Designing a small binder for MraZ

The target is the transcriptional regulator MraZ from Bacteroidota: MTTFIGDYPCKADSKGRIMLPSALKKQMAGAVQDRFVVKKDIFEKCLVLFPFDEWERQIKILRSKINPYNREHNKFLREFYKGTAEITLDGNNRMLIPRRLLEWAGILSGDVILAGQDGRILVLDKNTYESAGMKEDDFASLAEKILGGTPNEMNND

The starting minibinder is: NKEDREDKIFIEFLIMFLQDKIWENGTISKEDFKIGRSLAKAIKNSKLRKAFLEFLKRLKKILEARQ

In silico complex, binder last:
Amino acid sequence: MTTFIGDYPCKADSKGRIMLPSALKKQMAGAVQDRFVVKKDIFEKCLVLFPFDEWERQIKILRSKINPYNREHNKFLREFYKGTAEITLDGNNRMLIPRRLLEWAGILSGDVILAGQDGRILVLDKNTYESAGMKEDDFASLAEKILGGTPNEMNND
Amino acid sequence: NKEDREDKIFIEFLIMFLQDKIWENGTISKEDFKIGRSLAKAIKNSKLRKAFLEFLKRLKKILEARQ
């Protein structure tokens, strides 16, 4: 439904608050426009913001595949929720991102980019965003190699 | 189609789980691989399920080689 477009330079203050650019807020289509969920990205060292209604749609899919009476599935759910944070915009459209997540993403200087990507917004350190040839992570490379292409590509050794 | 898209979203959550374990612990335990394999059974598309299971096998090999 919502498709976010554009890259916006932003400032994070010393508490980790970032003002949501009005241009991105105007692109929101859902009824809930002041709540987000933030978590780590799987490919880049950055954070991903989900509008809360988009998050709920995706969590509904996750839960539809979970057997609540399966120990492994229950442990997965508990661990999965540890890595997320719910965010509510304040009256000035600022969001407070937990410092632990900012540190993981390397967002230390307060210069950030909020970048639209489909139904979500990426939060990146400005230097990482502008850097060509970001260092390859073995995990992310493997995921892309195997899951980002066709199965036939996985068999080309 | 809708089912394949749901499978891809589910796989994304499984990958996030595994990535968090690497970030927290530097590796993925046998228990966490078992969790990944158990959840893989809920991937309905057989090509996607096989791809995810292959991802787990290769990830395990890479992590074991680093020890």
């Amino acid at each position: 439904m919502t498709t976010f477009i554009g890259d916006y330079p932003c400032k994070a203050d010393s508490k980790g608050r970032i003002m949501l650019p009005s241009a991105l807020k105007k692109q929101m289509a859902g009824a809930v426009q002041d709540r987000f969920v933030v978590k780590k990205d799987i490919f880049e060292k950055c954070l991903v913001l989900f509008p809360f209604d988009e998050w709920e749609r995706q969590i509904k899919i996750l839960r539809s595949k979970i057997n609540p009476y399966n120990r492994e599935h229950n442990k997965f759910l508990r661990e999965f929720y540890k890595g997320t944070a719910e965010i509510t915009l304040d009256g000035n459209n600022r969001m407070l991102i937990p410092r632990r997540l900012l540190e993981w993403a390397g967002i230390l200087s307060g210069d950030v980019i909020l970048a639209g990507q489909d139904g979500r917004i990426l939060v990146l350190d400005k230097n990482t965003y502008e850097s060509a040839g970001m260092k390859e992570d073995d995990f992310a490379s493997l995921a892309e190699k195997i899951l980002g292409g066709t199965p036939n590509e996985m068999n080309n050794d | 189609n809708k089912e394949d898209r749901e499978d891809k979203i589910f796989i994304e959550f499984l990958i996030m789980f595994l990535q968090d374990k690497i970030w927290e612990n530097g590796t993925i335990s046998k228990e966490d691989f078992k969790i990944g394999r158990s959840l893989a059974k809920a991937i309905k598309n057989s090509k996607l399920r096989k791809a995810f299971l292959e991802f787990l096998k290769r990830l395990k090999k890479i992590l074991e080689a680093r020890q």

Every structure and binding outcome here is computed, and none has been measured.

1. What happens when the binder takes the mutations F17W and S38I? Predicted affinity increases, and this candidate becomes the template, the design that receives further mutations and sets the comparison. In helix 1, W17 keeps the old contacts with target F76 and E79 and adds a hydrogen bond to E79. In helix 2, I38 stays against target E72 but loses serine's hydrogen bond to H73. Either mutation could supply the gain.

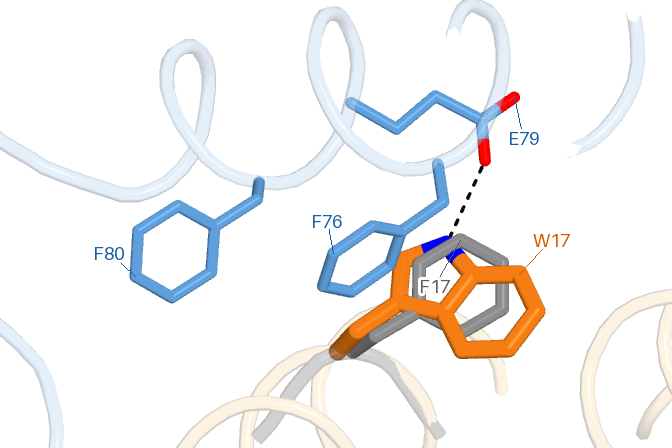
F17W is shown with target F76, E79 and F80, with the old side chain gray, the new one orange and target residues blue. The close-ups each come from a single predicted structure, whose polar contacts are dashed; the text follows the consensus of the predictions, so the two can differ.

2. How do F13P, M16F and R58Q fare together? They come out behind in the prediction. P13 no longer reaches target W55 and Q58, F16 loses target I42 and F80, and Q58 on the binder removes a like-charge pairing with target K145. Proline lacks a backbone NH and may disturb helix 1, making it the likeliest cause.

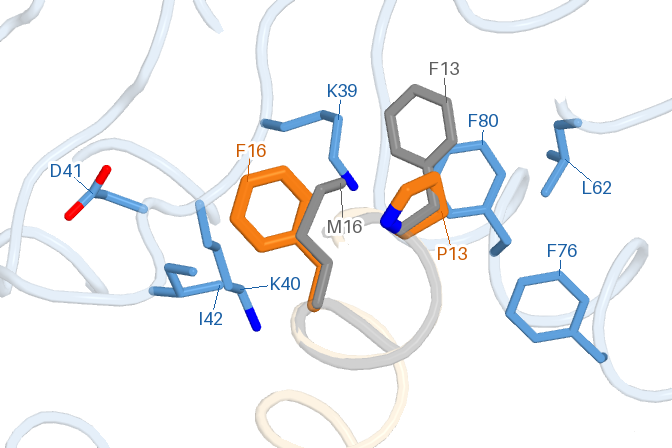
F13P and M16F are shown with target K39, I42, L62 and F80.

3. What about W17L, K21R and I62V? The candidate is far less likely to bind, by the model, with no reliable placement on the target. In the template, W17 and K21 both engage target E79, and I62 touches target D138. Leucine cannot donate tryptophan's hydrogen bond, but the new contacts are unknown.

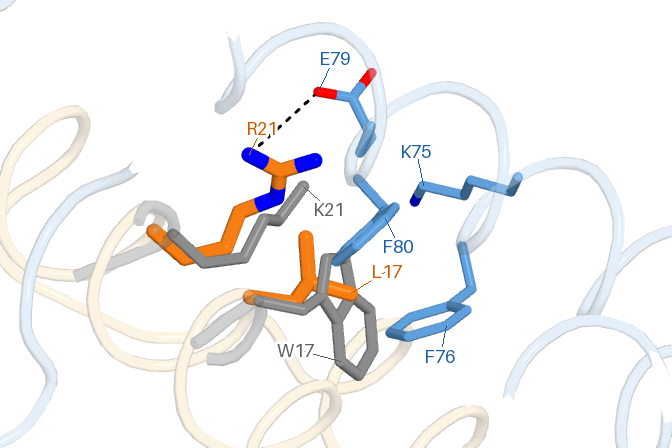
W17L and K21R are shown with target K75, F76, E79 and F80.

4. Do R5L and I15V make a difference? Predicted affinity is about unchanged. Neither residue at position 5 touches the target steadily. The shorter V15 holds target I42 and F139 but loses L147, which binder F55 picks up, perhaps in compensation.

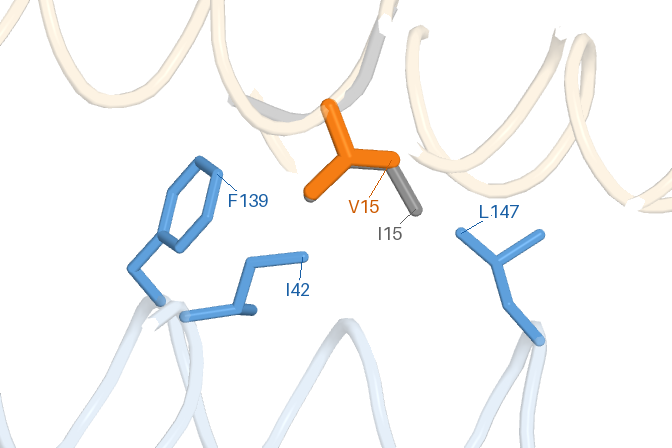
I15V is shown with target I42, F139 and L147.

5. Where do I9V and A42E leave the design? It stays about level in the prediction. V9 keeps target I61 and loses Q58. E42 retains the backbone hydrogen bond to target K65 and reaches H73, but forms no salt bridge with the lysine.

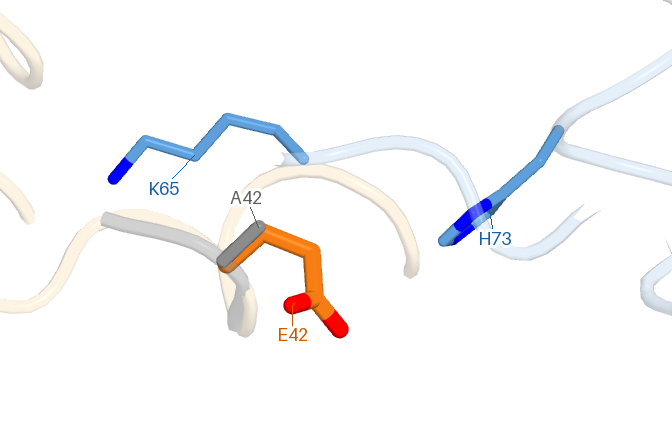
A42E is shown with target K65 and H73.

6. What follows from W17N, F55L and I62L? They are predicted to destabilize the complex. N17 still touches target F76 but loses E79. In helix 3, L55 loses target F139 and A143, while L62 keeps the contact with D138. The smaller side chains at 17 and 55 cover less of the target, and either could matter.

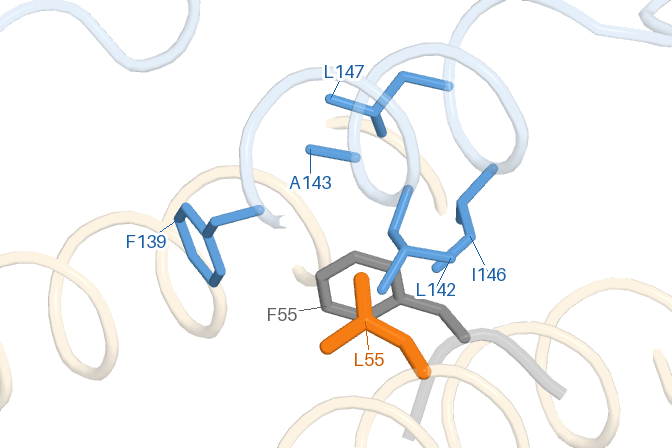
F55L is shown with target F139, L142, A143 and I146.

7. What does A42G do alone? The prediction hardly moves. Glycine gives up alanine's packing against target K65, but the hydrogen bond survives because it comes from the backbone. With alanine, glutamate and glycine all tolerated, this side chain seems to matter little.

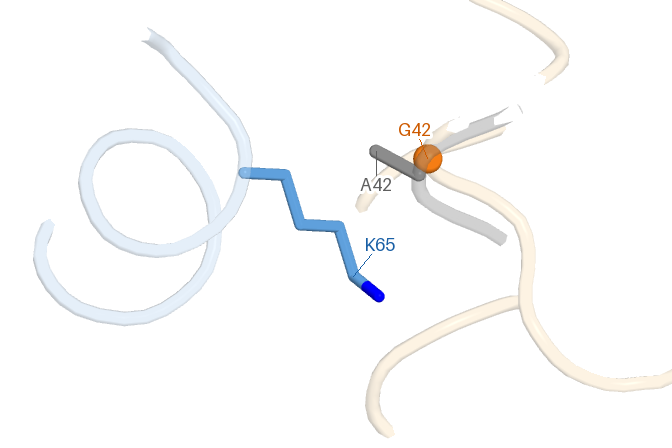
A42G is shown with target K65.

8. How does the binder take R5Q, K8I and W17Y? Predicted affinity decreases. Positions 5 and 8 have no lasting target contact before or after. Y17 lies against target F76 and E79 but lacks the hydrogen bond, despite its hydroxyl. Tryptophan's ring NH may be better placed, which fits the results with phenylalanine, leucine and asparagine, though no candidate changes this position alone.

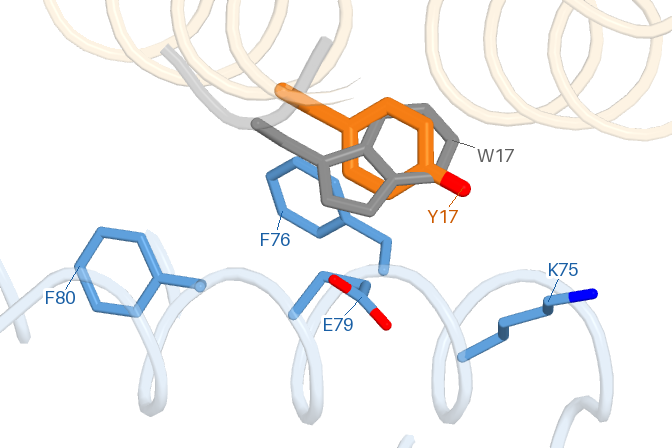
W17Y is shown with target F76, E79 and F80.

9. What is the effect of D20N and I35K? By the model, binding becomes less likely. N20 reduces a salt bridge with target K40 to a hydrogen bond. K35 gains a salt bridge to target E79 and contact with F76, but leaves K75, and binder D32 loses its salt bridge to that lysine. The new charge pair apparently does not repay these losses.

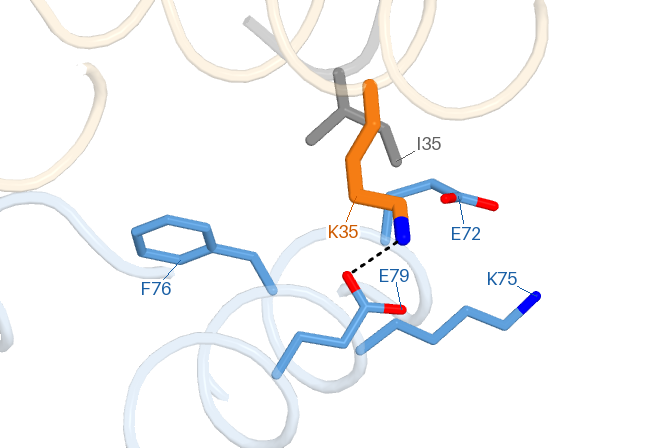
I35K is shown with target E72, K75, F76 and E79.

10. Does E31Q matter? The candidate roughly ties with the template in the prediction. E31 only grazes target K75 and Q31 has no steady contact, so removing the charge probably sacrifices little.

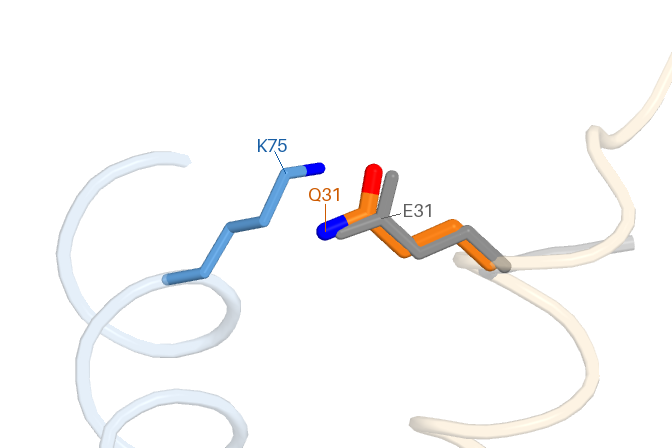
E31Q is shown with target K75.

11. And E6L, near the start of helix 1? Predicted affinity stays much the same. Leucine rests against target I61, as glutamate does. The more hydrophobic pairing brings no net benefit, perhaps because glutamate's carbon chain already serves.

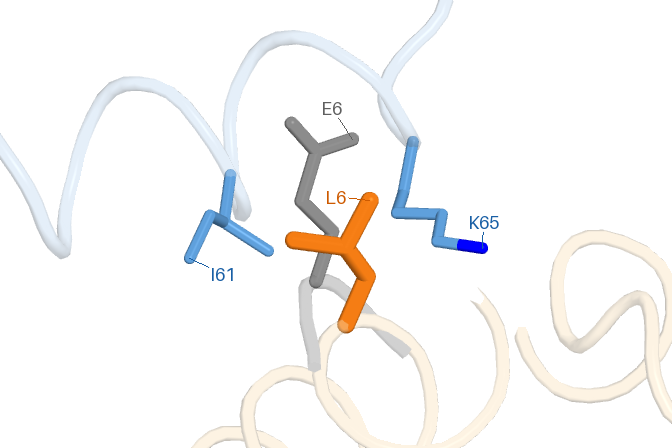
E6L is shown with target I61 and K65.

12. What comes of E24Q and L39R? The candidate falls far behind in the prediction, and its position on the target is uncertain. The mutations remove the charge behind E24's salt bridge to target R100 and replace a leucine nestled against target H73 and F76. Burying arginine there could be costly, but the two effects cannot be separated.

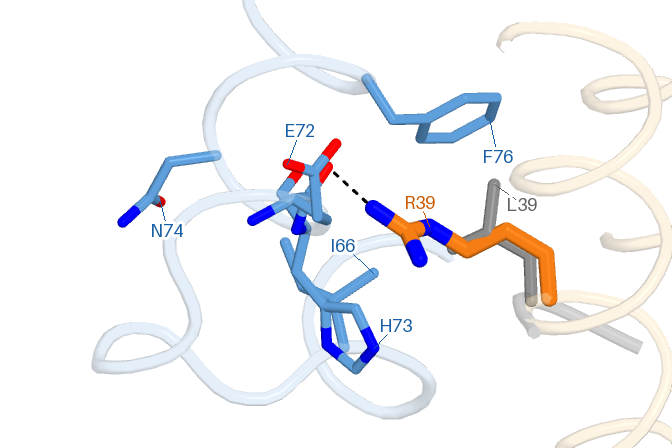
L39R is shown with target I66, H73 and F76.

13. How do E6W and W23Y compare with the template? The modelled complex is about as stable. W6 touches target I61, and Y23 keeps the contact with target W104. Neither ring finds a new partner.

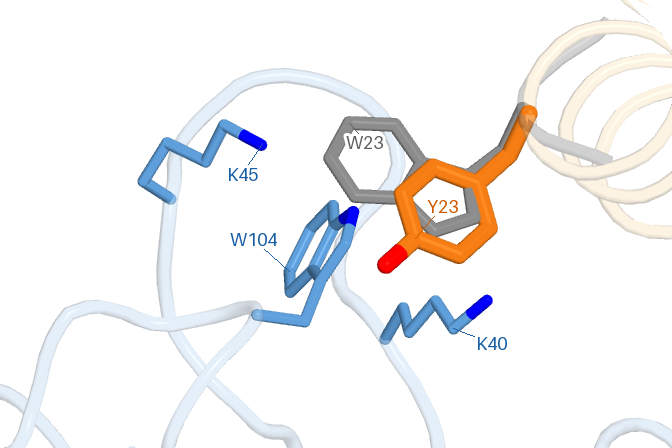
W23Y is shown with target K40, K45 and W104.

14. What do N1S, F13L and M16F bring? This candidate comes out ahead in the prediction and becomes the template. S1 only brushes the target's tail. L13 keeps target L62 and F80 while losing W55 and Q58. F16 trades target I42 for G83 and T84, keeping K39 and F80. The same M16F reaches less of the target alongside P13 in candidate 2, so its fit may depend on its neighbor a helical turn away.

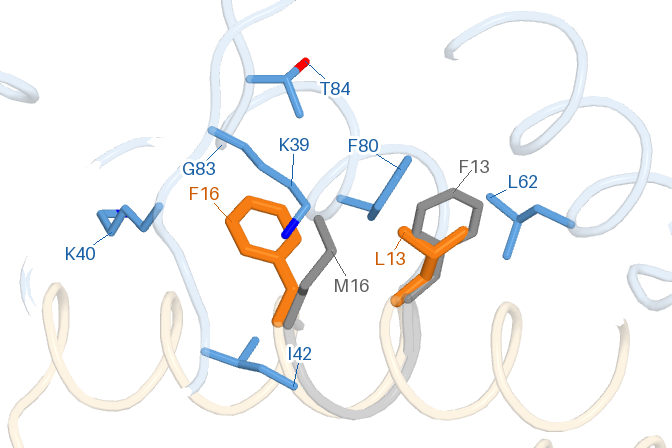
F13L and M16F are shown with target K39, L62, F80, G83 and T84.

15. What does I9V do on this template? Predicted affinity holds about steady. Valine touches target Q58 and I61 just as isoleucine does, so the extra methyl group appears dispensable.

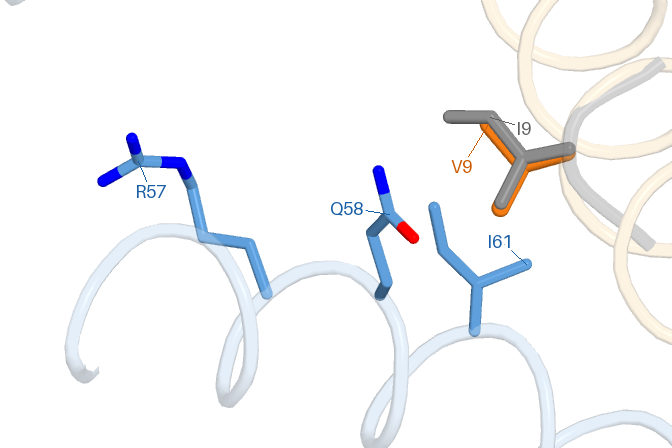
I9V is shown with target R57, Q58 and I61.

16. What about L14Y with F16V? Predicted affinity drops sharply, and the model finds no dependable binding arrangement. Tyrosine may crowd the spot where L14 meets target F76. Valine, small and less suited to a helix, may leave a gap where F16 lies against target K39, F80, G83 and T84.

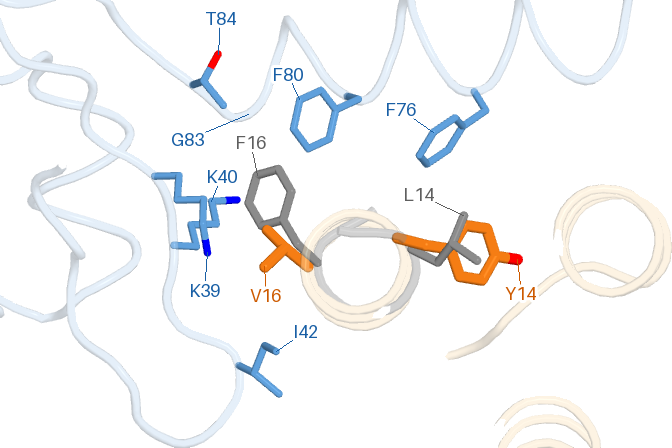
L14Y and F16V are shown with target K39, F76, F80, G83 and T84.

17. What happens with W23D? It is predicted to stabilize the complex, and the candidate becomes the template. Tryptophan lies against target K40, R100 and W104, whereas aspartate forms a salt bridge with K40 and a hydrogen bond to W104. This positively charged patch seems to prefer an acid to a ring. Binder L13 also reaches target W55 and Q58, while F16 shifts toward target I42.

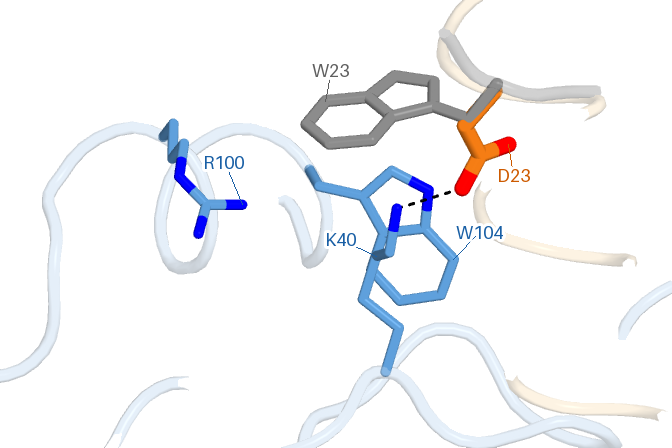
W23D is shown with target K40, R100 and W104.

18. How do E12L, I22L and D23R fare? The candidate comes out far behind in the prediction. L12 keeps target L147 but loses the salt bridge to R120, and L22 still touches target F139. R23 gains a hydrogen bond to the backbone of target D41, but replaces aspartate's bonds to K40 and W104 with packing and puts a positive charge beside the lysine. The lost salt bridges probably explain much of the drop.

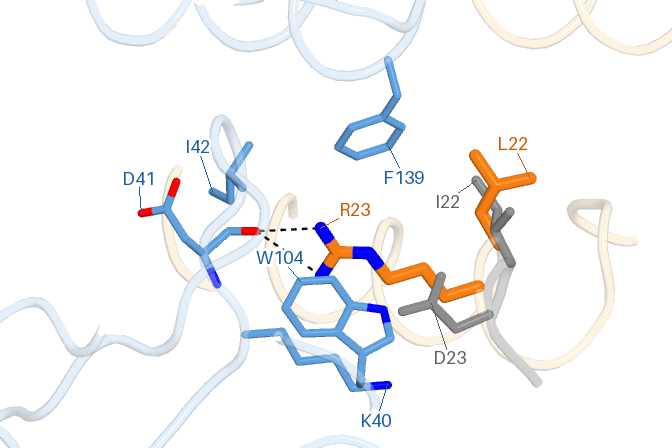
D23R and I22L are shown with target K40, D41, W104 and F139.

The best design overall is candidate 17, which carries N1S, F13L, M16F, F17W, W23D and S38I. It is far ahead of the start in the prediction, with a confidently modelled interface.

Its sequence is: SKEDREDKIFIELLIFWLQDKIDENGTISKEDFKIGRILAKAIKNSKLRKAFLEFLKRLKKILEARQ

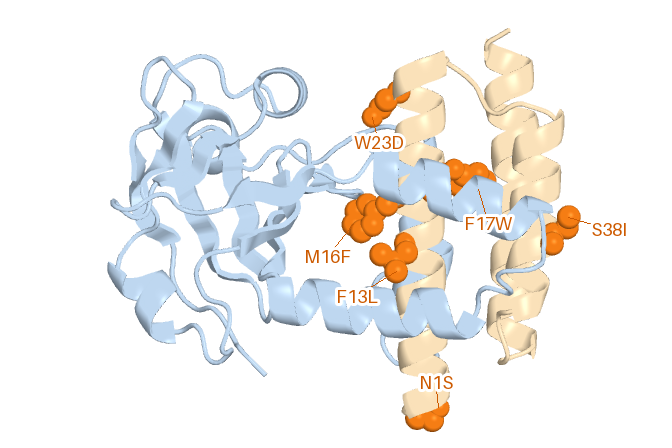
The final complex is shown with the target pale blue, the binder pale orange and side chains that differ from the start as orange spheres.

What does MraZ want from a binder? The predictions favor a hydrophobic face centered on helix 1. Binder F10 and L13 cover target L62, with L13 also meeting W55 and F80. Binder L14, W17 and L39 surround target F76, and the large F16 meets target K39, I42 and F50. Binder I15, L18, I22, F55 and L59 gather around target F139.

Around these contacts, the predictions favor matched polar groups: tryptophan at binder position 17 to hydrogen-bond with target E79, acids at 20 and 23 for target K40, and an acid at 12 for target R120. Of these, only D23 has its benefit isolated by a single mutation. Binder positions 6, 9, 31 and 42 tolerate the replacements tried.

The changes to avoid are inferred from candidates with several mutations. The predictions disfavor proline within helix 1, much smaller side chains at binder positions 16, 17 or 55, tyrosine at 14, positive charge at 23, 35 or 39, and removal of the acids that pair with the target's lysines and arginines.